# A nanobody against a DUF6471 domain

Our target is a DUF6471 domain-containing protein from Pseudomonadota, and the sequence we use may be just one domain of it. The site is a patch of helices and adjoining loops, where arginines and glutamines sit among small and nonpolar residues.

Here is the target: MVDWYQVAGNVLRAELARQGISYRQLATLLAGIGVSETQRSIANKMSRGSFSFAFFLQCMRALGRMDFRVDLTDIS

And here is the starting binder, a nanobody: QVQLVESGGGLVQAGGSLRLSCAASGRTFNLKIMGWFRQAPGKEREFVAAINLIDGSTYYADSVKGRFTISRDNAKNTVYLQMNSLKPEDTAVYYCAANPSVDVGFEKSEYILYWGQGTQVTVSS

The two are predicted to dock like this:
Amino acid sequence: MVDWYQVAGNVLRAELARQGISYRQLATLLAGIGVSETQRSIANKMSRGSFSFAFFLQCMRALGRMDFRVDLTDIS
Amino acid sequence: QVQLVESGGGLVQAGGSLRLSCAASGRTFNLKIMGWFRQAPGKEREFVAAINLIDGSTYYADSVKGRFTISRDNAKNTVYLQMNSLKPEDTAVYYCAANPSVDVGFEKSEYILYWGQGTQVTVSS
Repeated sequence: MVDWYQVAGNVLRAELARQGISYRQLATLLAGIGVSETQRSIANKMSRGSFSFAFFLQCMRALGRMDFRVDLTDIS
Repeated sequence: QVQLVESGGGLVQAGGSLRLSCAASGRTFNLKIMGWFRQAPGKEREFVAAINLIDGSTYYADSVKGRFTISRDNAKNTVYLQMNSLKPEDTAVYYCAANPSVDVGFEKSEYILYWGQGTQVTVSS
């Protein structure tokens, strides 16, 4: 059975790893677009994988990913 | 993971010109905006100029418009600040700055992820 919460967390973590951006740095960038998050809250959201799609979009915008694509073919 | 190194600072007479360079290294593929801030003795760090690395748009503080020009060399991840008609009030430490998103308020130093060490510019009267 696929743990979709883990998949969601992994998608966001992979983008952070690709850019080399820490949770603290993500919190700084999110603040810059008017989204208040702490390093600890981000870590909890990533661990649970149950964050809202709105939060995901906020992260992508803060990270400068304007046309993000998710590949679901390998998850099956 | 991004390192910024400034060069080109120095002492110059009022009315003169100086060109600053900032070389970015590391994970530079995600940088979307680069620019310059400056800090005079006893003052807060202030925005000078920025360039959107995606579309080439440039932005200037009112105090430098018409005198300073920001440009880039994308092949080397380097930005330049050409400073003409320099005034004693341009004397400051100039810092290179960069962020991965153009939507994050670049004019406010508190939202800048990456900073250089700074280079001194002194304009004598």

Residues are numbered sequentially along each chain, not by an antibody scheme. Every structure is computed, and every verdict on binding comes from a prediction about the interface, not a measurement.

At the start, the binder's CDR1 loop meets the target from Ala17 to Gly20. Its CDR3 loop lies along the target helix from Gln25 to Gly32 and reaches across to Arg61 and Ala62. We compare each design with the best so far, which I'll call the working design.

## CDR1 and the ends of CDR3

If the binder is given tyrosine in place of Arg27, it is predicted to bind the target worse. This CDR1 arginine hydrogen-bonds to the backbone of the target's Ala17 and rests against Gly20. With tyrosine, the complex has no reliable predicted arrangement. A long, flexible hydrogen-bond donor may reach that backbone more easily than a stiff ring can. We keep the arginine.

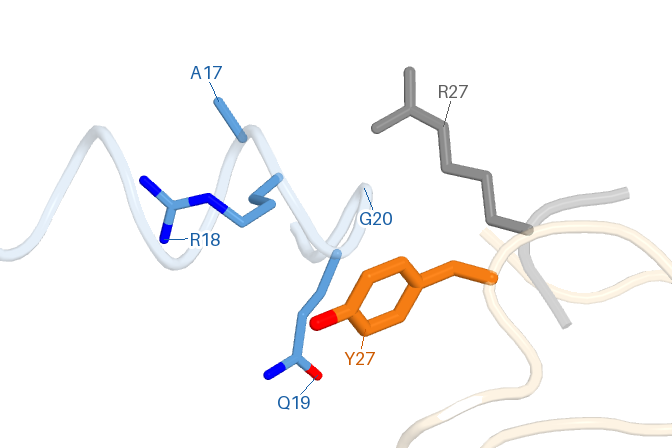
Tyrosine in place of Arg27 near the target's Ala17 to Gly20, with the old side chain gray, the new one orange and target residues blue. In every panel, a dashed line is a polar contact in that particular model; the text follows the consensus of the predictions, so the two can differ.

Swapping in leucine in place of Tyr114 is expected to leave the nanobody a weaker binder. This CDR3 tyrosine only grazes the target's Ile21 and Gln25, yet without it the binder's placement becomes uncertain. Such light contacts don't explain the loss. Perhaps the ring supports the loop itself, and it stays.

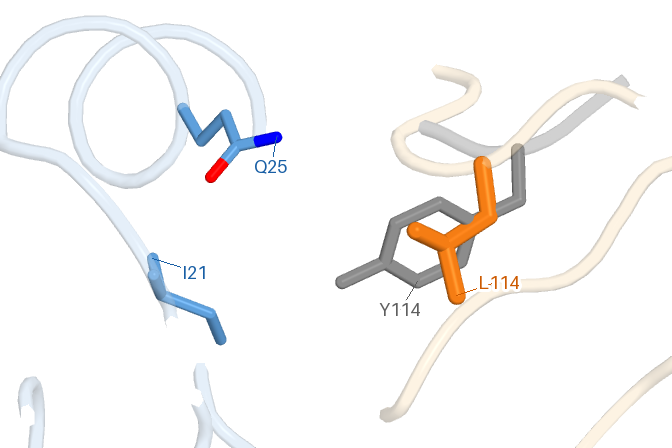
Leucine in place of Tyr114, beside the target's Ile21 and Gln25.

A design with aspartate in place of Asn99 and threonine in place of Leu113 is set against the working design, and its predicted binding is far inferior. The binder's Asn99 just brushes the target's Leu29, while Leu113 lies against Gln25, Thr28 and Leu29. The variant gives no trustworthy complex. Shorter, more polar threonine may cover that helix poorly, but the new charge at 99 could matter too. We take neither swap.

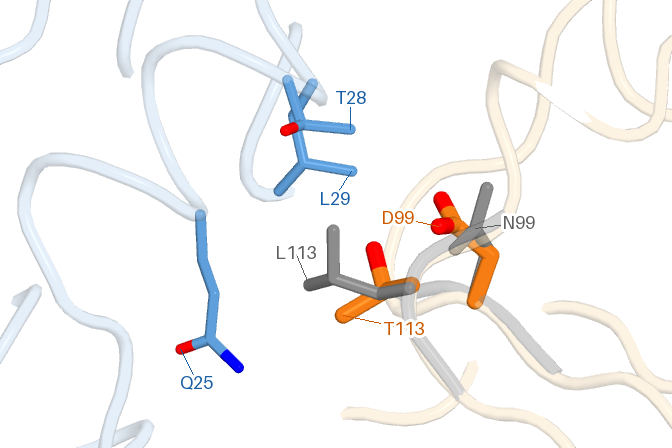
Aspartate in place of Asn99 and threonine in place of Leu113, laid onto the earlier design's pose by the target's Gln25, Thr28 and Leu29.

## CDR3 between Gly32 and Arg61 of the target

With glutamate in place of Asp103, the binder's modelled hold on the target is essentially unchanged. The aspartate sits against the target's Arg61 and forms a salt bridge with it. Glutamate, one carbon longer, preserves both interactions and also reaches the target's Met66. That extra reach brings no clear benefit, so the working design keeps aspartate.

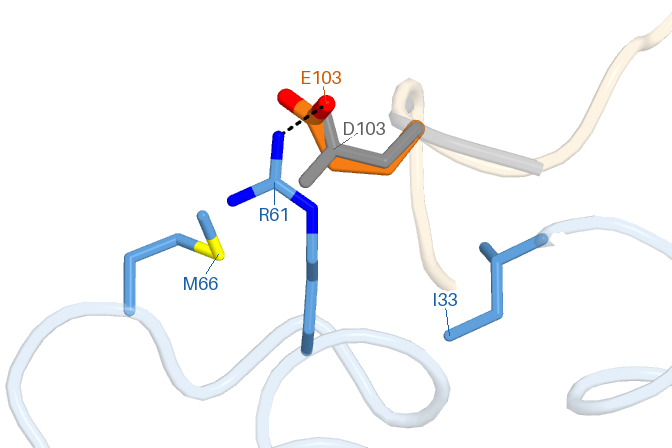
Glutamate in place of Asp103, with the target's Ile33, Arg61 and Met66.

After we put valine in place of Tyr111, the predicted affinity is lower. The binder's tyrosine lies over the target's Ala31 and Gly32, whose small size leaves room for a broad ring close to the helix. Valine is probably too short to cover that surface, though the variant's position is too doubtful for us to check. Tyrosine remains.

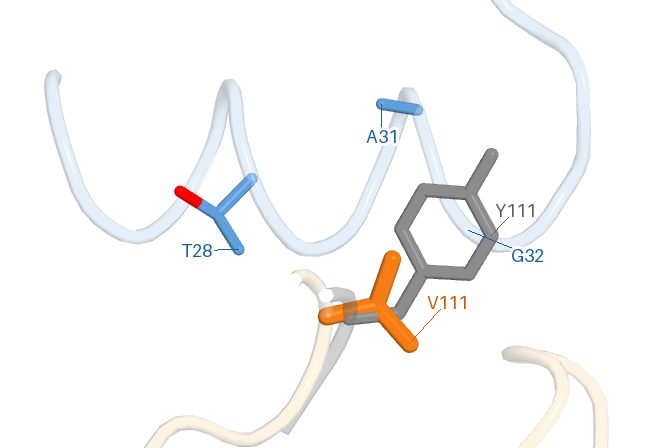
Valine in place of Tyr111, facing the target's Thr28, Ala31 and Gly32.

If the binder is given phenylalanine in place of Asp103, it is predicted to bind better. The salt bridge disappears, and the ring settles against the target's Arg61 and Met66. Remember that glutamate also reached Met66 without a gain, so the kind of contact seems to matter. An aromatic face suits both methionine and the long side chain of arginine, and it costs less to take out of water than a carboxylate. This becomes the working design.

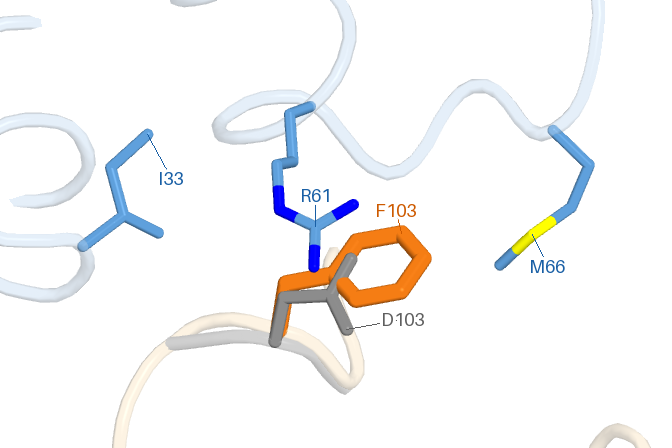
Phenylalanine in place of Asp103, with the target's Ile33, Arg61 and Met66.

Swapping in leucine in place of Val104 is predicted to make a much weaker binder. The valine nestles against the target's Leu29 and Gly32, and with leucine no convincing complex emerges. Both side chains are hydrophobic, so I would suspect shape: leucine is longer and branches farther from the backbone, which a snug space may not allow. We stay with valine.

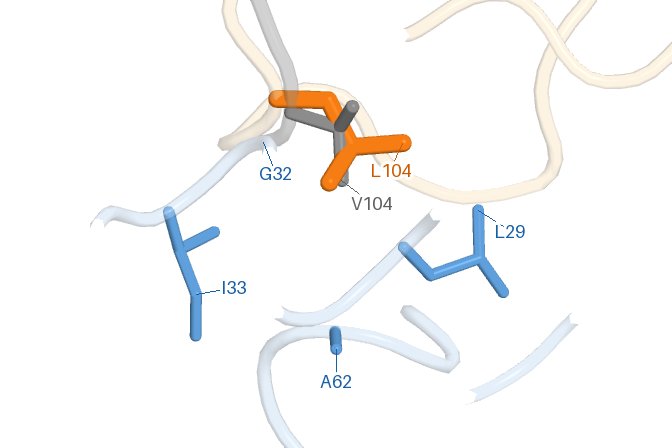
Leucine in place of Val104, among the target's Leu29, Gly32, Ile33 and Ala62.

We compare a design carrying isoleucine in place of Ser101 with the working design, and its computed binding is far inferior. The binder's serine hydrogen-bonds to the backbone of the target's Arg61 and tucks against Ala62. Isoleucine has no hydroxyl and needs more room, and either difference could be why the binder no longer docks dependably. Serine stays.

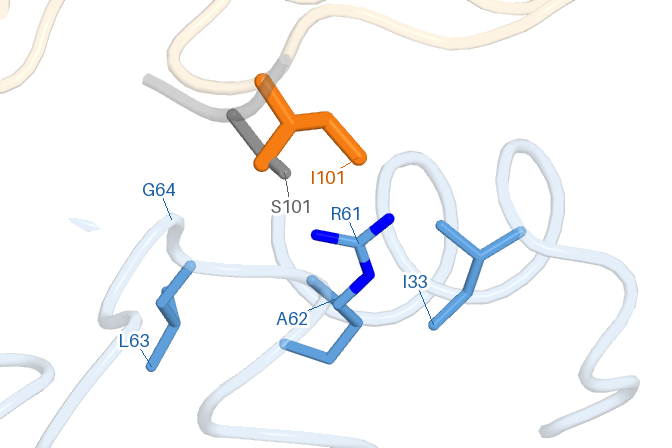
Isoleucine in place of Ser101, near the target's Ile33 and Arg61 to Gly64.

With leucine in place of Gly105 and methionine in place of Tyr111, the binder's predicted hold is weaker. Position 105 keeps its backbone-to-backbone hydrogen bond with the target's Gly32, and methionine touches Ala31 and Gly32 just as tyrosine does. So the contacts alone don't explain the drop. Losing the ring would fit what we saw with valine at 111, but we can't separate the swaps, and both are set aside.

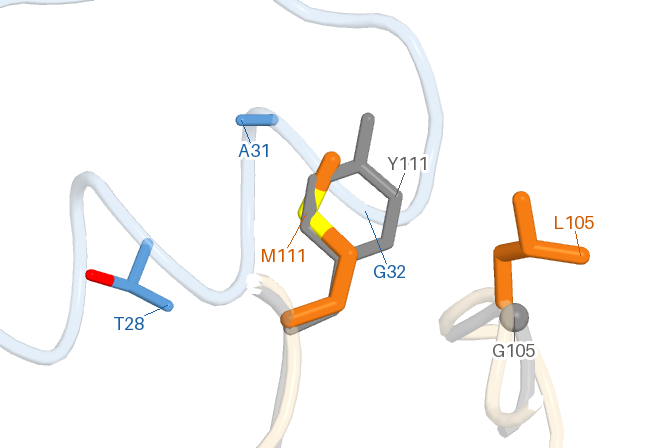
Leucine in place of Gly105 and methionine in place of Tyr111, by the target's Thr28, Ala31 and Gly32.

## Where CDR1 and CDR3 meet the target

After we put tryptophan in place of Asn30 and proline in place of Val102, the predicted affinity is higher. In the working design, the binder's Asn30 touches the target's Gln19 and hydrogen-bonds to its backbone. Tryptophan bonds to the backbone of Arg18 instead and spreads across both Arg18 and Gln19. Meanwhile, proline presses on the target's Met66, which valine only skimmed.

The binder's Arg27 loses contact with Gln19, and its Phe29 with Arg18. The broad indole may more than compensate, or proline may help by stiffening CDR3 and filling space. We can't divide the credit, and both swaps enter the working design.

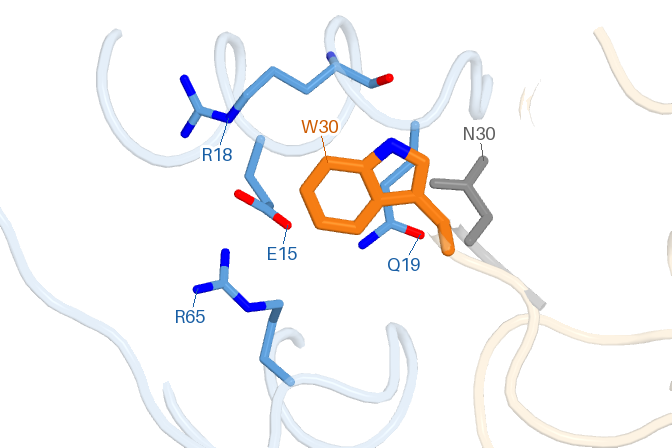
Tryptophan in place of Asn30, with the target's Glu15, Arg18, Gln19 and Arg65.

If the binder is given glutamate in place of Pro100 and histidine in place of Leu113, it is expected to bind far worse. Both original residues rest on the target's Leu29, and Leu113 here also covers Ile21, Gln25 and Thr28. The variant cannot be placed with any assurance. Each swap brings a polar group to a largely nonpolar patch, so either could be responsible. Neither goes forward.

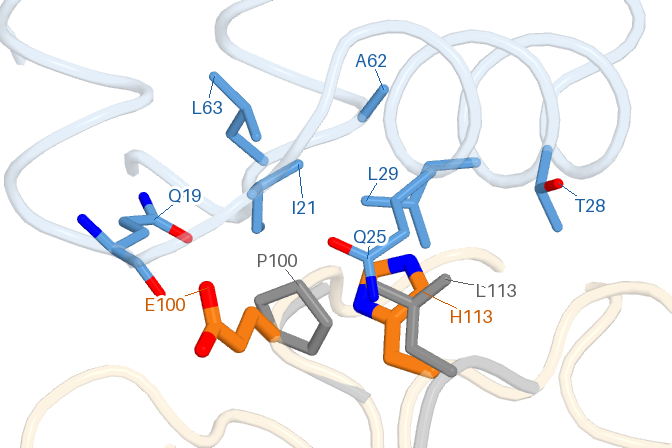
Glutamate in place of Pro100 and histidine in place of Leu113, laid onto the earlier design's pose near the target's Ile21, Gln25, Thr28 and Leu29.

Swapping in arginine in place of Ser101 and leucine in place of Val104 is expected to leave a much weaker binder. We replace the serine that bonds to the target's Arg61 backbone and the valine that fits against Leu29 and Gly32, and the resulting geometry is unreliable. Leucine alone was very costly earlier, so it may be enough here. Arginine could add crowding and charge repulsion near Arg61, but this design can't tell us. We drop both.

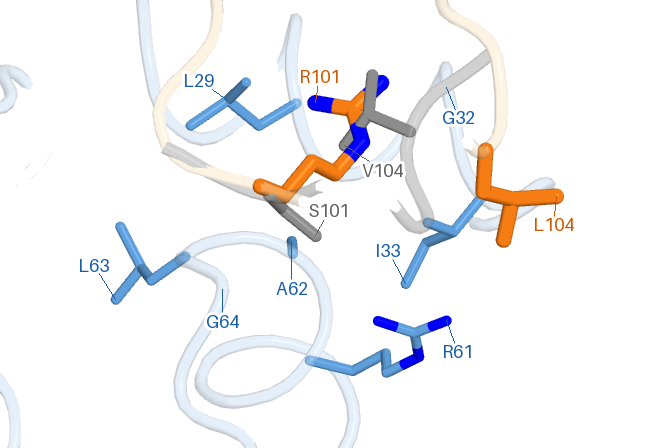
Arginine in place of Ser101 and leucine in place of Val104, near the target's Leu29, Gly32, Arg61 and Ala62.

Set against the working design, a variant with glutamine in place of Lys32 has far inferior predicted binding. This CDR1 lysine hardly reaches the target's Gly64, whereas glutamine sits against it and hydrogen-bonds to its backbone. But elsewhere, the binder's Ile54 in CDR2 loses contact with the target's Met66. That loss may contribute, although the contacts don't readily account for so large a drop. Notice that a new hydrogen bond is no guarantee of a gain. We keep lysine.

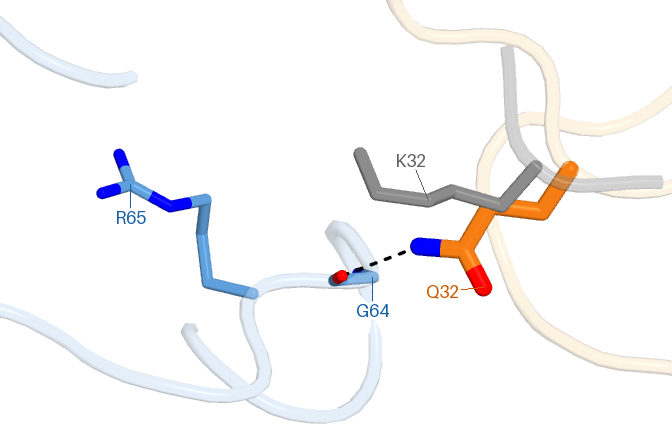
Glutamine in place of Lys32, beside the target's Gly64 and Arg65.

## Around the target's Leu29, Gly32 and Arg18

With proline in place of Gly105, the binder's modelled hold is stronger. The backbone hydrogen bond to the target's Gly32 gives way to direct contact with the proline ring, and the binder's Val104 no longer touches Gly32. Proline restricts the backbone far more than glycine or the leucine we tried here, so it may hold CDR3 in a shape that suits the helix. This is our new working design.

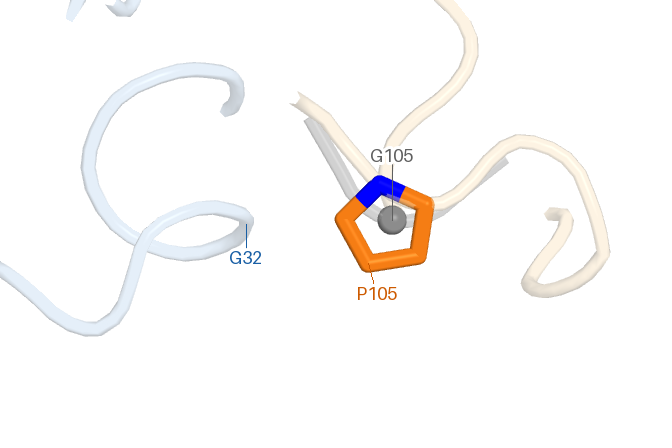
Proline in place of Gly105, next to the target's Gly32.

After we put arginine in place of Leu113, the predicted affinity is far lower. The binder's leucine covers the target's Ile21, Gln25, Thr28 and Leu29, and with arginine the docking becomes uncertain. This time the swap at 113 stands alone. Together with the paired designs containing threonine and histidine, it suggests that this patch prefers a nonpolar side chain of about leucine's size. Leucine stays.

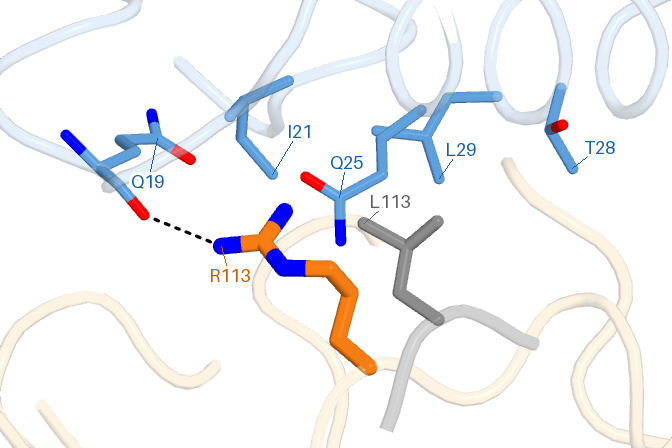
Arginine in place of Leu113, near the target's Gln19, Ile21, Gln25, Thr28 and Leu29.

If the binder is given asparagine in place of Trp30 and glycine in place of Phe103, it is predicted to bind far worse. Asparagine still touches the target's Gln19 but loses the contact and backbone bond with Arg18, where the binder's Phe29 returns. Glycine makes only glancing contact with the target's Ile33 and Arg61, and neither it nor the binder's Pro102 sits against Met66. Removing both rings probably strips away too much buried surface, though we can't say which matters more. We retain them.

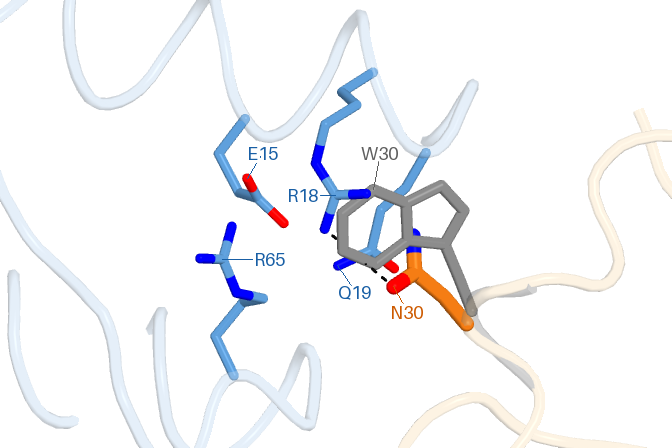
Asparagine in place of Trp30, with the target's Glu15, Arg18, Gln19 and Arg65.

Swapping in tryptophan in place of Asn99 is predicted to leave a much weaker binder. The asparagine only just meets the target's Leu29, and tryptophan finds no consistent contact at all. The binder's Ser101 also comes away from the target's Ala62, and its Leu113 from Ile21. The bulky ring may distort CDR3 from its base, so we keep asparagine.

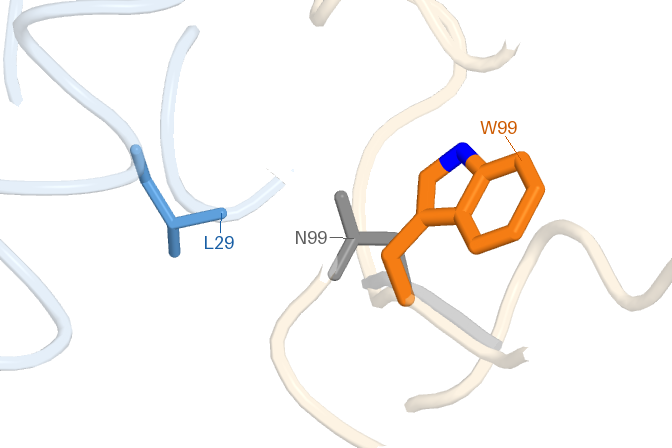
Tryptophan in place of Asn99, near the target's Leu29.

## The whole interface

The best design overall carries tryptophan in place of Asn30, proline in place of Val102, phenylalanine in place of Asp103 and proline in place of Gly105. It is predicted to bind far better than the starting nanobody, and its interface is modelled with confidence.

Here is its sequence: QVQLVESGGGLVQAGGSLRLSCAASGRTFWLKIMGWFRQAPGKEREFVAAINLIDGSTYYADSVKGRFTISRDNAKNTVYLQMNSLKPEDTAVYYCAANPSPFVPFEKSEYILYWGQGTQVTVSS

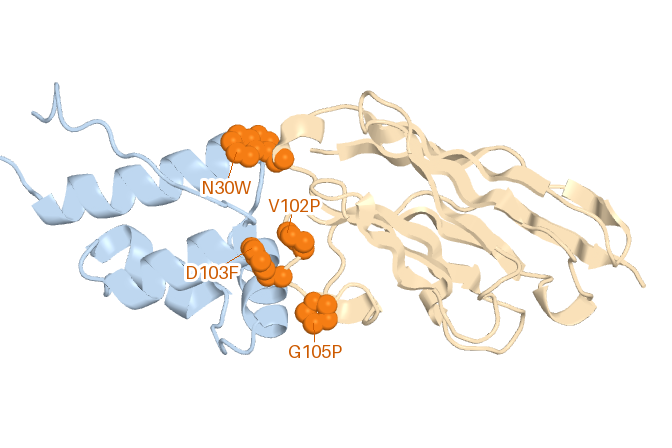
The whole final complex, with the target pale blue, the binder pale orange and the side chains that differ from the start as orange spheres.

So what does this target want? Along its helix, the predictions favor close, mostly nonpolar contact from CDR3. That means leucine at 113 over the target's Ile21, Gln25, Thr28 and Leu29, compact valine at 104 against Leu29, and proline at 105 and tyrosine at 111 over Gly32. Proline at 100 also rests on Ile21 and Leu29, though it is never tested alone.

Around the target's Arg61 and Met66, they favor an aromatic ring at binder position 103 over a salt bridge, with a small serine at 101 bonding to the backbone. In CDR1, they favor arginine at 27 reaching the backbone of the target's Ala17 and Arg18. Tryptophan at 30, against Arg18 and Gln19, and proline at 102, against Met66, are favored as a pair.

The predictions argue against extra bulk at binder positions 99, 101 and 104, polar or charged side chains at 113, and loss of the ring at 111. They also favor keeping the binder's Lys32, Asn99 and Tyr114, since a residue that scarcely meets the target can still be costly to replace.